# Side-chain replacements in a minibinder against a DUF6908 protein

Target, a DUF6908 domain-containing protein from Gammaproteobacteria: MRKTIYETNYDRLIKLGVIAKDGAMPKPYSKSHTNGFMDLVLERVEHMDDVSGNSGIAFSMAHYFRQNGDLCKDPEMVVIVYPALQMVEALTFEQSLPPIYQVVFPEPGKFYPQFRKELNGFLRLWLNNLIDQGHGNNWVENNP

Starting minibinder, 86 residues: HAGLLIPSSKVEAFLSRLEKIPGWKFVREDEPDAINVRFLNDAGKTGLFVYLSRDDAGKRYRIQIAAASEPALEAAEKVLRINAEM

Predicted starting complex, target first:
């Protein structure tokens, strides 16, 4: 039986050290550094734990840059992890230039099928790029 | 969100213009409902990722971009300018 994209993206999060092999979640504020690439910033987003209609552990993943002094996103995704299922799925996508904001679940129990497909596909490719760049080998606490 | 949409009929012209962006190696990989574009730096690592996903009607592609480095941000702006011109 083939793994779903939600299961394979969960495995990619393990490879990145976002989720421990035993399922332990990252600290609320973490970043991964690799020379020559933008930091990957993780933040716990507790208020989104129930957005999908199933309870989970929501996190943001983001690259930030500054343009004219403003902090911009390139991109930011909120994902939700279901540890008991060993699954993850995308909840939102946001970028600043140009401004784009997409949600998969406009309310619990309802979703946009096209955005669900697009965002989980983007997440797969983005996680693969992050692994290839060497992210996950140097996680540090990212206190505000 | 219209600023990052392109009609399917214009995708090949768009990709042809992206291939001409100097200073990056252009790599394209087609999937059934998406086109993955990577711009590789001199070390062969992806500095800019452009994901084109086809909508259910097959009429448009949505363009999503991730720049992995500050030099790649300039290339990302060129992708946006090319899309705006189409």

The site included a helical stretch of the target from Gln114 to Gln133, where hydrophobic Phe122, Leu125 and Trp126 lay between polar Glu118 and Asn129. Target strands contributed Phe65, Asp74, Phe93 and Gln95, and loops added Phe37, Met38, Leu97 and Pro98. The binder met this surface with its strands, their adjoining loops and helix 2.

All structures and outcomes here came from computational prediction rather than measurement, and real binding may differ. Each design was built on, and compared with, the current lead, meaning the best design up to that point.

## Strand 4 and the target's helical face

In simulations of the complex, the R54L variant was predicted to bind more favorably than the starting design. Arginine and leucine made the same backbone hydrogen bond from binder strand 4 to target Gln114, so the local contact did not explain the gain. Elsewhere, binder Arg62 came to rest on target Phe115, and binder Ala66 on target Pro75 and Phe122. This packing may have outweighed the loss of contacts from binder Asp56 to target Gln114 and from binder Leu80 to target Leu97. R54L was carried forward.

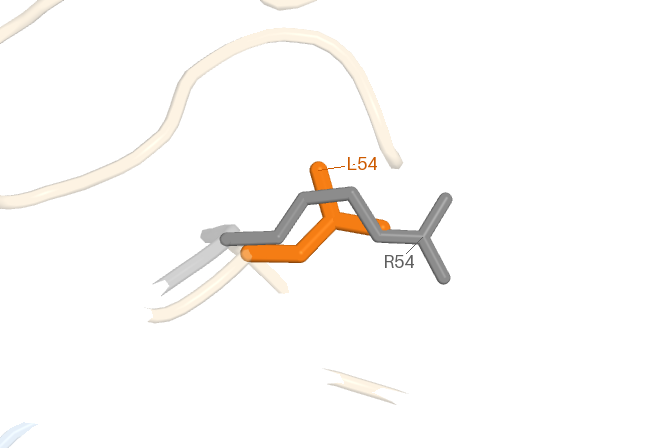
R54L is shown with the old side chain in gray and the new one in orange; target residues, blue in close-ups, are too distant to be drawn here. Here and below, any dashes link polar atoms that lie close in one sampled model; the text counts only contacts that most of the models share.

Versus the current lead, the F49Q variant was predicted to be much the stronger binder. Phe49, on binder strand 4, had lain against target Phe122, Leu125 and Asn129. Glutamine still packed against Phe122 and Leu125, and it formed hydrogen bonds to target Asn129 and the backbone of target Trp126. Its methylene groups apparently served the hydrophobic part of this patch while its amide satisfied polar groups that a phenyl ring could not. The replacement was retained.

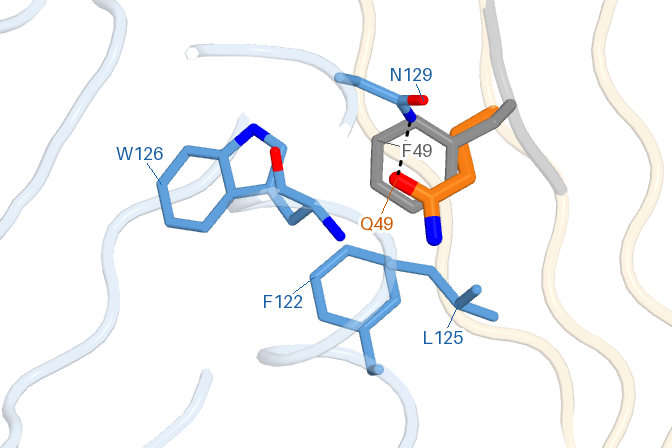
F49Q is shown with target Phe122, Leu125, Trp126 and Asn129.

## Around the target's Phe37 and Pro98 loops

The S69V variant's modelled grip on the target was far looser than before. Both serine and valine at this binder loop position lay against target Phe37, so the added hydrophobic bulk found no new partner. The loop may have needed a small or polar residue. A salt bridge gained between binder Lys45 and target Asp132 did not compensate, and serine was kept.

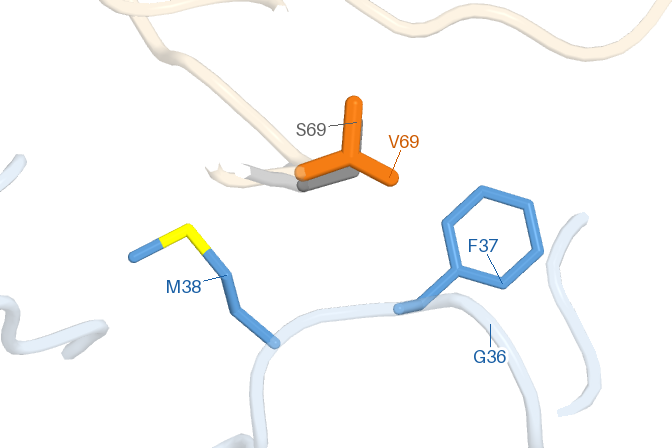
S69V is shown with target Gly36, Phe37 and Met38.

After L4R, predicted binding was reduced. Arginine on binder strand 1 packed against target Ile100, as leucine had, but gained no salt bridge or hydrogen bond. An unpaired charge probably suited this nonpolar surface less well than leucine, which stayed in place.

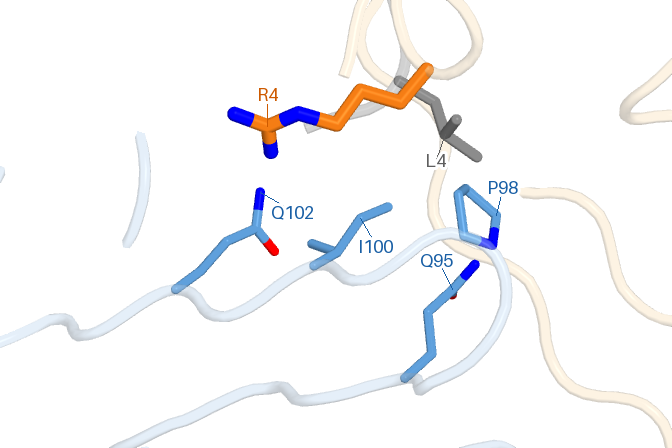
L4R is shown with target Gln95, Pro98, Ile100 and Gln102.

In the simulated complex, the E70Y variant was predicted to bind about as favorably as the current lead. Glu70 on binder helix 2 had only grazed target Met38, whereas tyrosine packed against it. Aromatic rings often pair well with methionine, but the closer contact brought no evident benefit, and the replacement was not adopted.

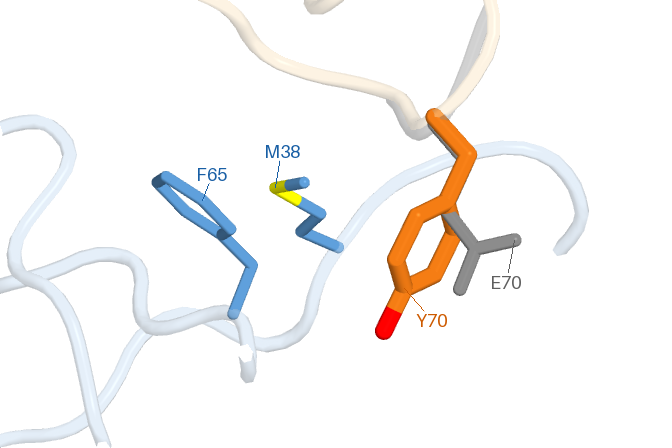
E70Y is shown with target Met38 and Phe65.

Against the current lead, the S69L variant was expected to be a far weaker binder. Like valine, leucine in this binder loop rested on target Phe37, and the salt bridge from binder Lys45 to target Asp132 appeared again. Since leucine is not branched at its beta carbon, the shared penalty more likely reflected greater size or loss of the hydroxyl. The design was set aside.

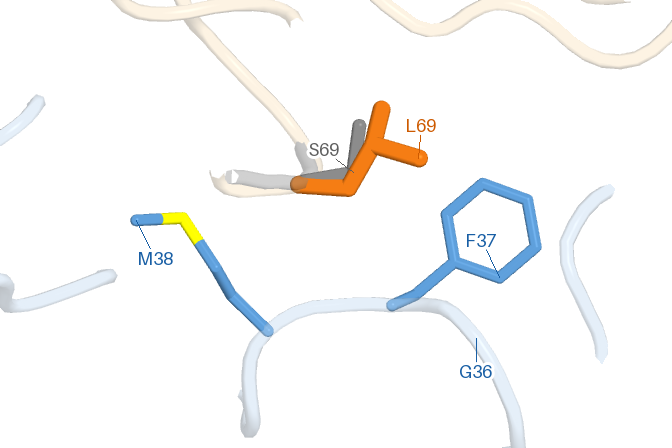
S69L is shown with target Gly36, Phe37 and Met38.

## The ends of the helical face

The computed grip of the S53V+E77W variant was much looser than that of the current lead. Val53 on binder strand 4 met target Glu118 as serine had, though now with a purely nonpolar side chain beside the acid. On binder helix 2, Trp77 reached target Leu97, where glutamate had made no lasting contact. Binder Lys45 gained packing with target Asp132, but binder Gln49 and Gln64 lost theirs with target Phe122 and Leu119, respectively. The center of the interface may have been disturbed, although neither replacement could be blamed alone. Both were dropped.

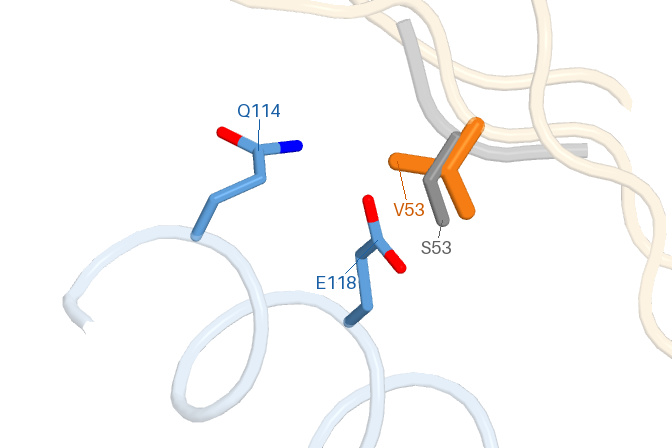
S53V is shown with target Gln114 and Glu118.

Predicted binding after D56E was essentially unchanged. Aspartate in this binder loop had brushed target Gln114, and the longer glutamate only skimmed target Pro113 and Gln114, as might be expected of a conservative change at the rim. Binder Lys45 gained packing and a salt bridge with target Asp132, to no net advantage. Aspartate was retained.

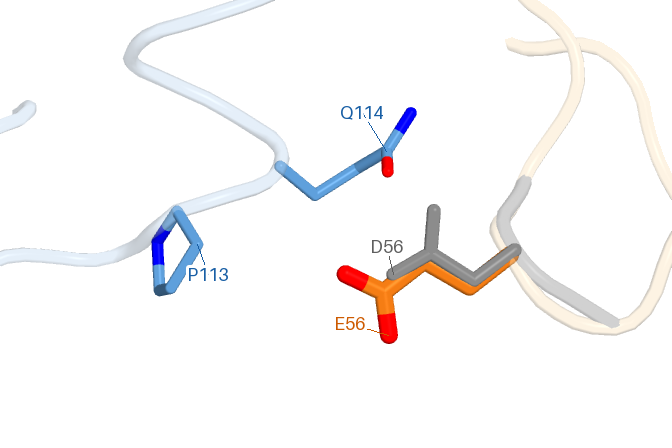
D56E is shown with target Pro113 and Gln114.

When modelled with the target, the K45I variant was expected to bind about as well as the current lead. Lysine in this binder loop had packed against target Phe37 and hydrogen-bonded to the backbone of target Asp132. Isoleucine kept the former contact and traded the latter for packing against target Gln133. Binder Gln49 also settled against target Trp126, while binder Ser69 eased off Phe37. These exchanges seemed to cancel, and the current lead stood.

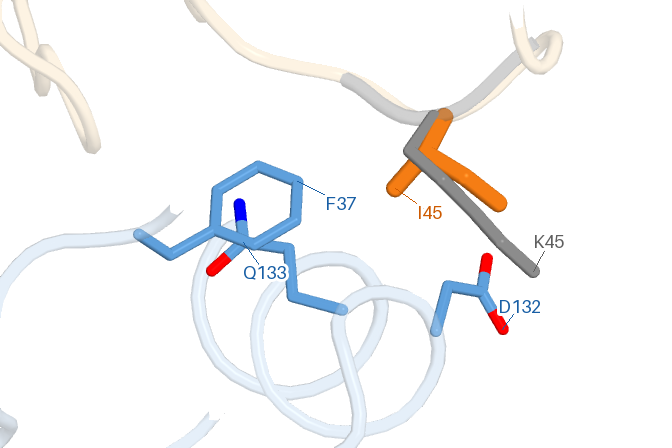
K45I is shown with target Phe37, Asp132 and Gln133.

Relative to the current lead, the D55I variant was computed to be the stronger binder. Asp55 on binder strand 4 had scarcely reached target Gln114, but isoleucine packed against it, plausibly covering the glutamine's aliphatic portion without the cost of desolvating a charge. The gain came despite lost packing between binder Asp33 and target Lys117 and a lost hydrogen bond from binder Gln49 to the backbone of target Trp126. D55I was carried forward.

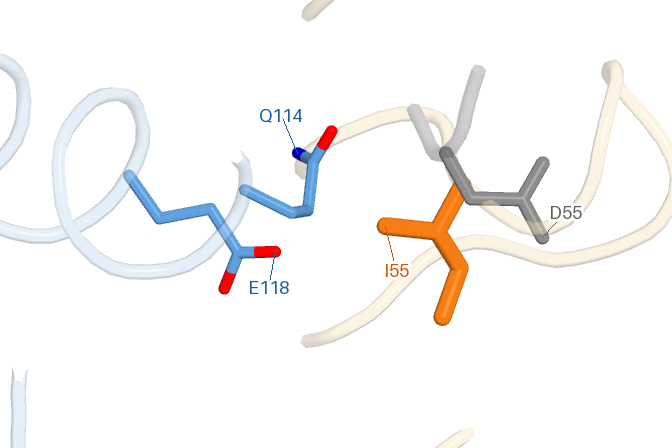
D55I is shown with target Gln114 and Glu118.

## Strand 5 and its neighbors

The R62K+S69T variant's predicted hold on the target was far looser than before. Lys62 on binder strand 5 preserved the salt bridge to target Glu118, but exchanged arginine's packing on target Phe115 and Glu118 for packing and a hydrogen bond with target Gln102. Binder Thr69 stayed against target Phe37. Binder Ile65 gained a backbone hydrogen bond to target Gln95, while binder Tyr51, Ile55 and Gln64 lost contacts along the target's helical face. The result was consistent with position 69 tolerating little bulk even when a hydroxyl remained, but R62K could also have been responsible. Neither was kept.

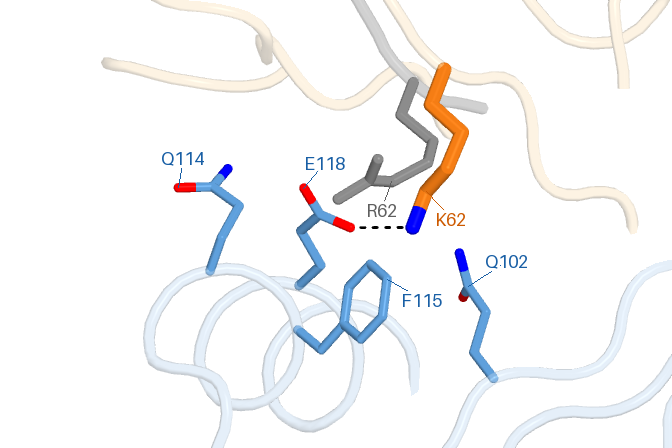
R62K is shown with target Gln102, Gln114, Phe115 and Glu118.

Following R38V+A66G, computed binding was reduced. Val38 on binder strand 3 packed against target Leu125, where arginine had only brushed target Asn129. On binder strand 5, glycine lacked the methyl group that had rested on target Pro75 and Phe122, leaving only glancing contacts. Binder Asp33, Gln49 and Tyr51 gained packing on the helical face, but binder Leu73 lost its packing with target Met38 and Asp74. A small cavity at position 66 was a plausible cause, though the replacements were not tested separately. The pair was discarded.

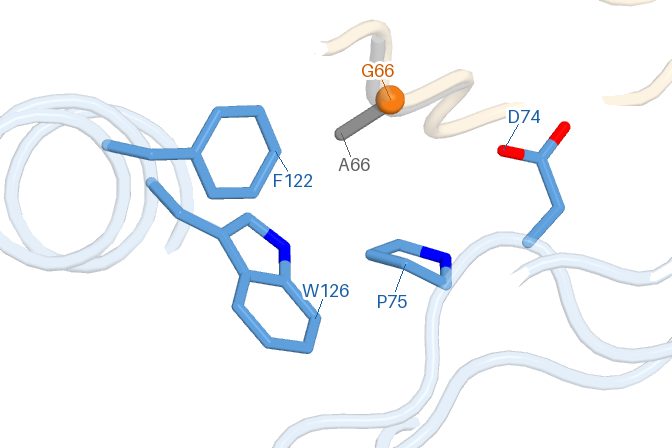
A66G is shown with target Asp74, Pro75, Phe122 and Trp126.

In simulations, the Q64V+L80N variant was predicted to bind about as favorably as the current lead. Val64 on binder strand 5 still packed against target Phe93 and Phe122, but gave up glutamine's contact with target Leu119 and its hydrogen bonds to target Gln102 and Glu118. On binder helix 2, leucine had packed against target Pro98, whereas Asn80 only skimmed that loop. Binder Leu4, Ala68 and Leu73 also lost packing, and binder Asp33 regained some. The contacts did not explain why these losses were tolerated. The current lead was unchanged.

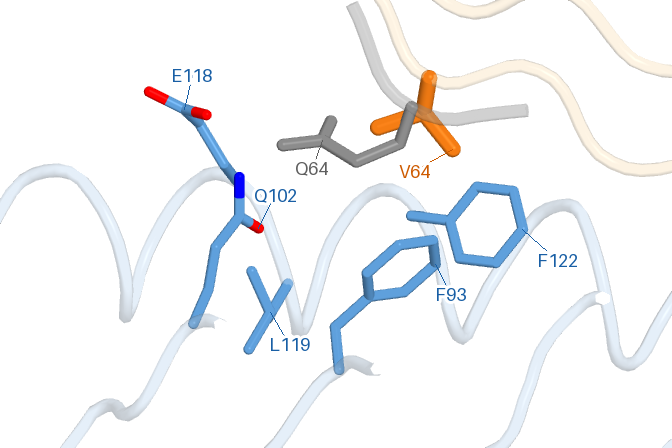
Q64V is shown with target Phe93, Gln102, Glu118, Leu119 and Phe122.

Compared with the current lead, the A68Y variant was predicted to be by far the weaker binder. Alanine in this binder loop had packed against target Phe37 and shared a backbone-to-backbone hydrogen bond with target Met38. Tyrosine kept both, reached target His63, Trp126, Asn129 and Gln133, and hydrogen-bonded to Asn129. However, binder Gln64 lost its packing with target Leu119, as did binder Ala66 with target Pro75 and Phe122. The large ring may have propped strand 5 away from the surface. Alanine was retained.

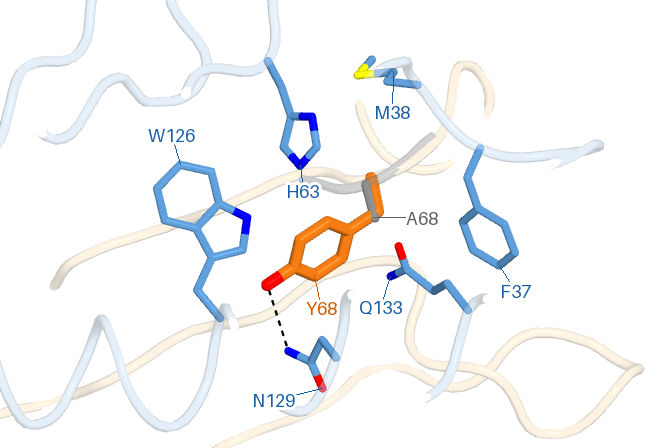
A68Y is shown with target Phe37, Met38, His63, Trp126, Asn129 and Gln133.

## Around target Asp74

The A67R variant's modelled grip was looser than before. Ala67 on binder strand 5 had lightly touched target Met38, His63 and Asp74. Arginine packed against target Phe65 and Asp74, formed a salt bridge with Asp74, and hydrogen-bonded to the backbone of target Leu97. Although binder Asp33 regained packing with target Lys117, binder Ala68 and Leu73 lost theirs with target Phe37 and Asp74, respectively. Making room for the long side chain probably cost more than its interactions returned, and it was not adopted.

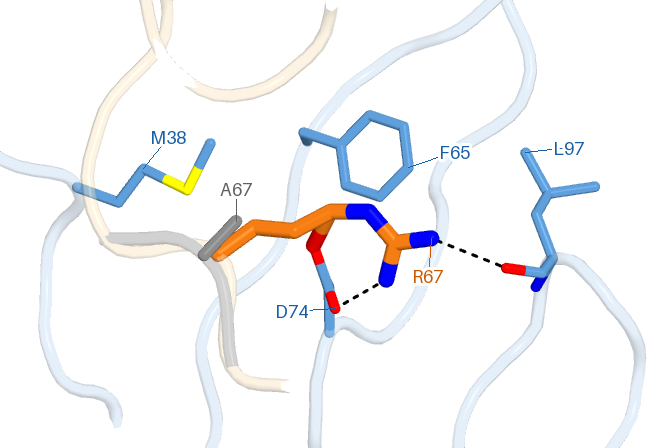
A67R is shown with target Met38, Phe65, Asp74 and Leu97.

After I65M+A76K, predicted binding was improved. Met65 on binder strand 5 made only marginal contacts, much as isoleucine had. On binder helix 2, Ala76 had lacked a stable partner, but lysine packed against target Asp74, formed a salt bridge with it, and hydrogen-bonded to target Gln95. Binder Ser69 and Leu73 lost packing with target Phe37 and Met38, respectively. The new charge pair offered a possible explanation, but its effect could not be separated from that of methionine. Both replacements were kept.

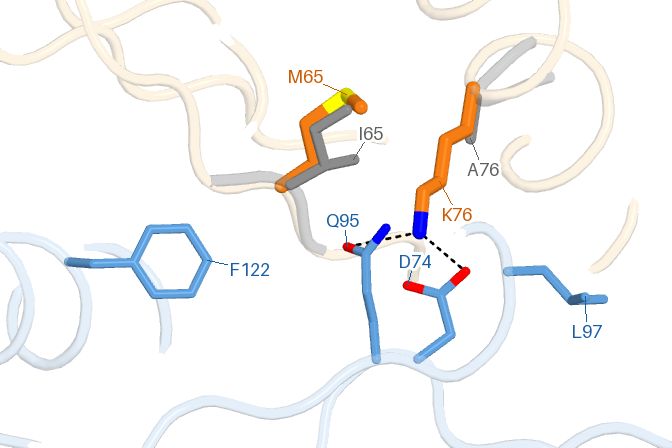
I65M+A76K is shown with target Asp74, Gln95, Leu97 and Phe122.

## The interface as a whole

The best design was R54L+F49Q+D55I+I65M+A76K, which was predicted to bind far more favorably than the starting minibinder.

Final sequence: HAGLLIPSSKVEAFLSRLEKIPGWKFVREDEPDAINVRFLNDAGKTGLQVYLSLIDAGKRYRIQMAAASEPALEAKEKVLRINAEM

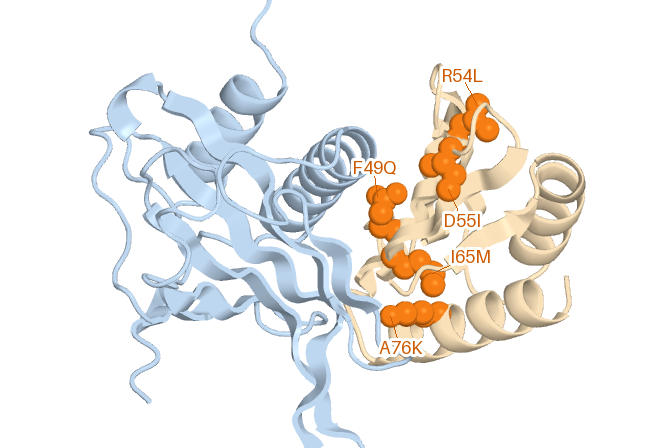
The final complex is shown with the target in pale blue, the binder in pale orange and the side chains that differ from the start as orange spheres.

Along the target's helical face, the predictions most clearly favored glutamine at binder position 49, where it could both pack against target Leu125 and hydrogen-bond to target Asn129. They also preferred aliphatic to charged side chains at binder positions 54 and 55, near target Gln114. Binder Tyr51, Gln64 and Ala66 covered target Phe122, and binder Arg62 paired with target Glu118. On binder helix 2, Leu73 rested on target Phe65, and a lysine at position 76 facing target Asp74 was favored in combination with Met65.

The predictions also favored keeping binder Leu4 nonpolar and binder Ala67, Ala68 and Ser69 small. Bulk in that short segment was the main thing to avoid, since every design that enlarged it was predicted to bind less well, even when the new side chain added a salt bridge or hydrogen bond. S53V+E77W and R38V+A66G were disfavored as pairs, and extra contacts at binder positions 56 and 70 brought no predicted gain.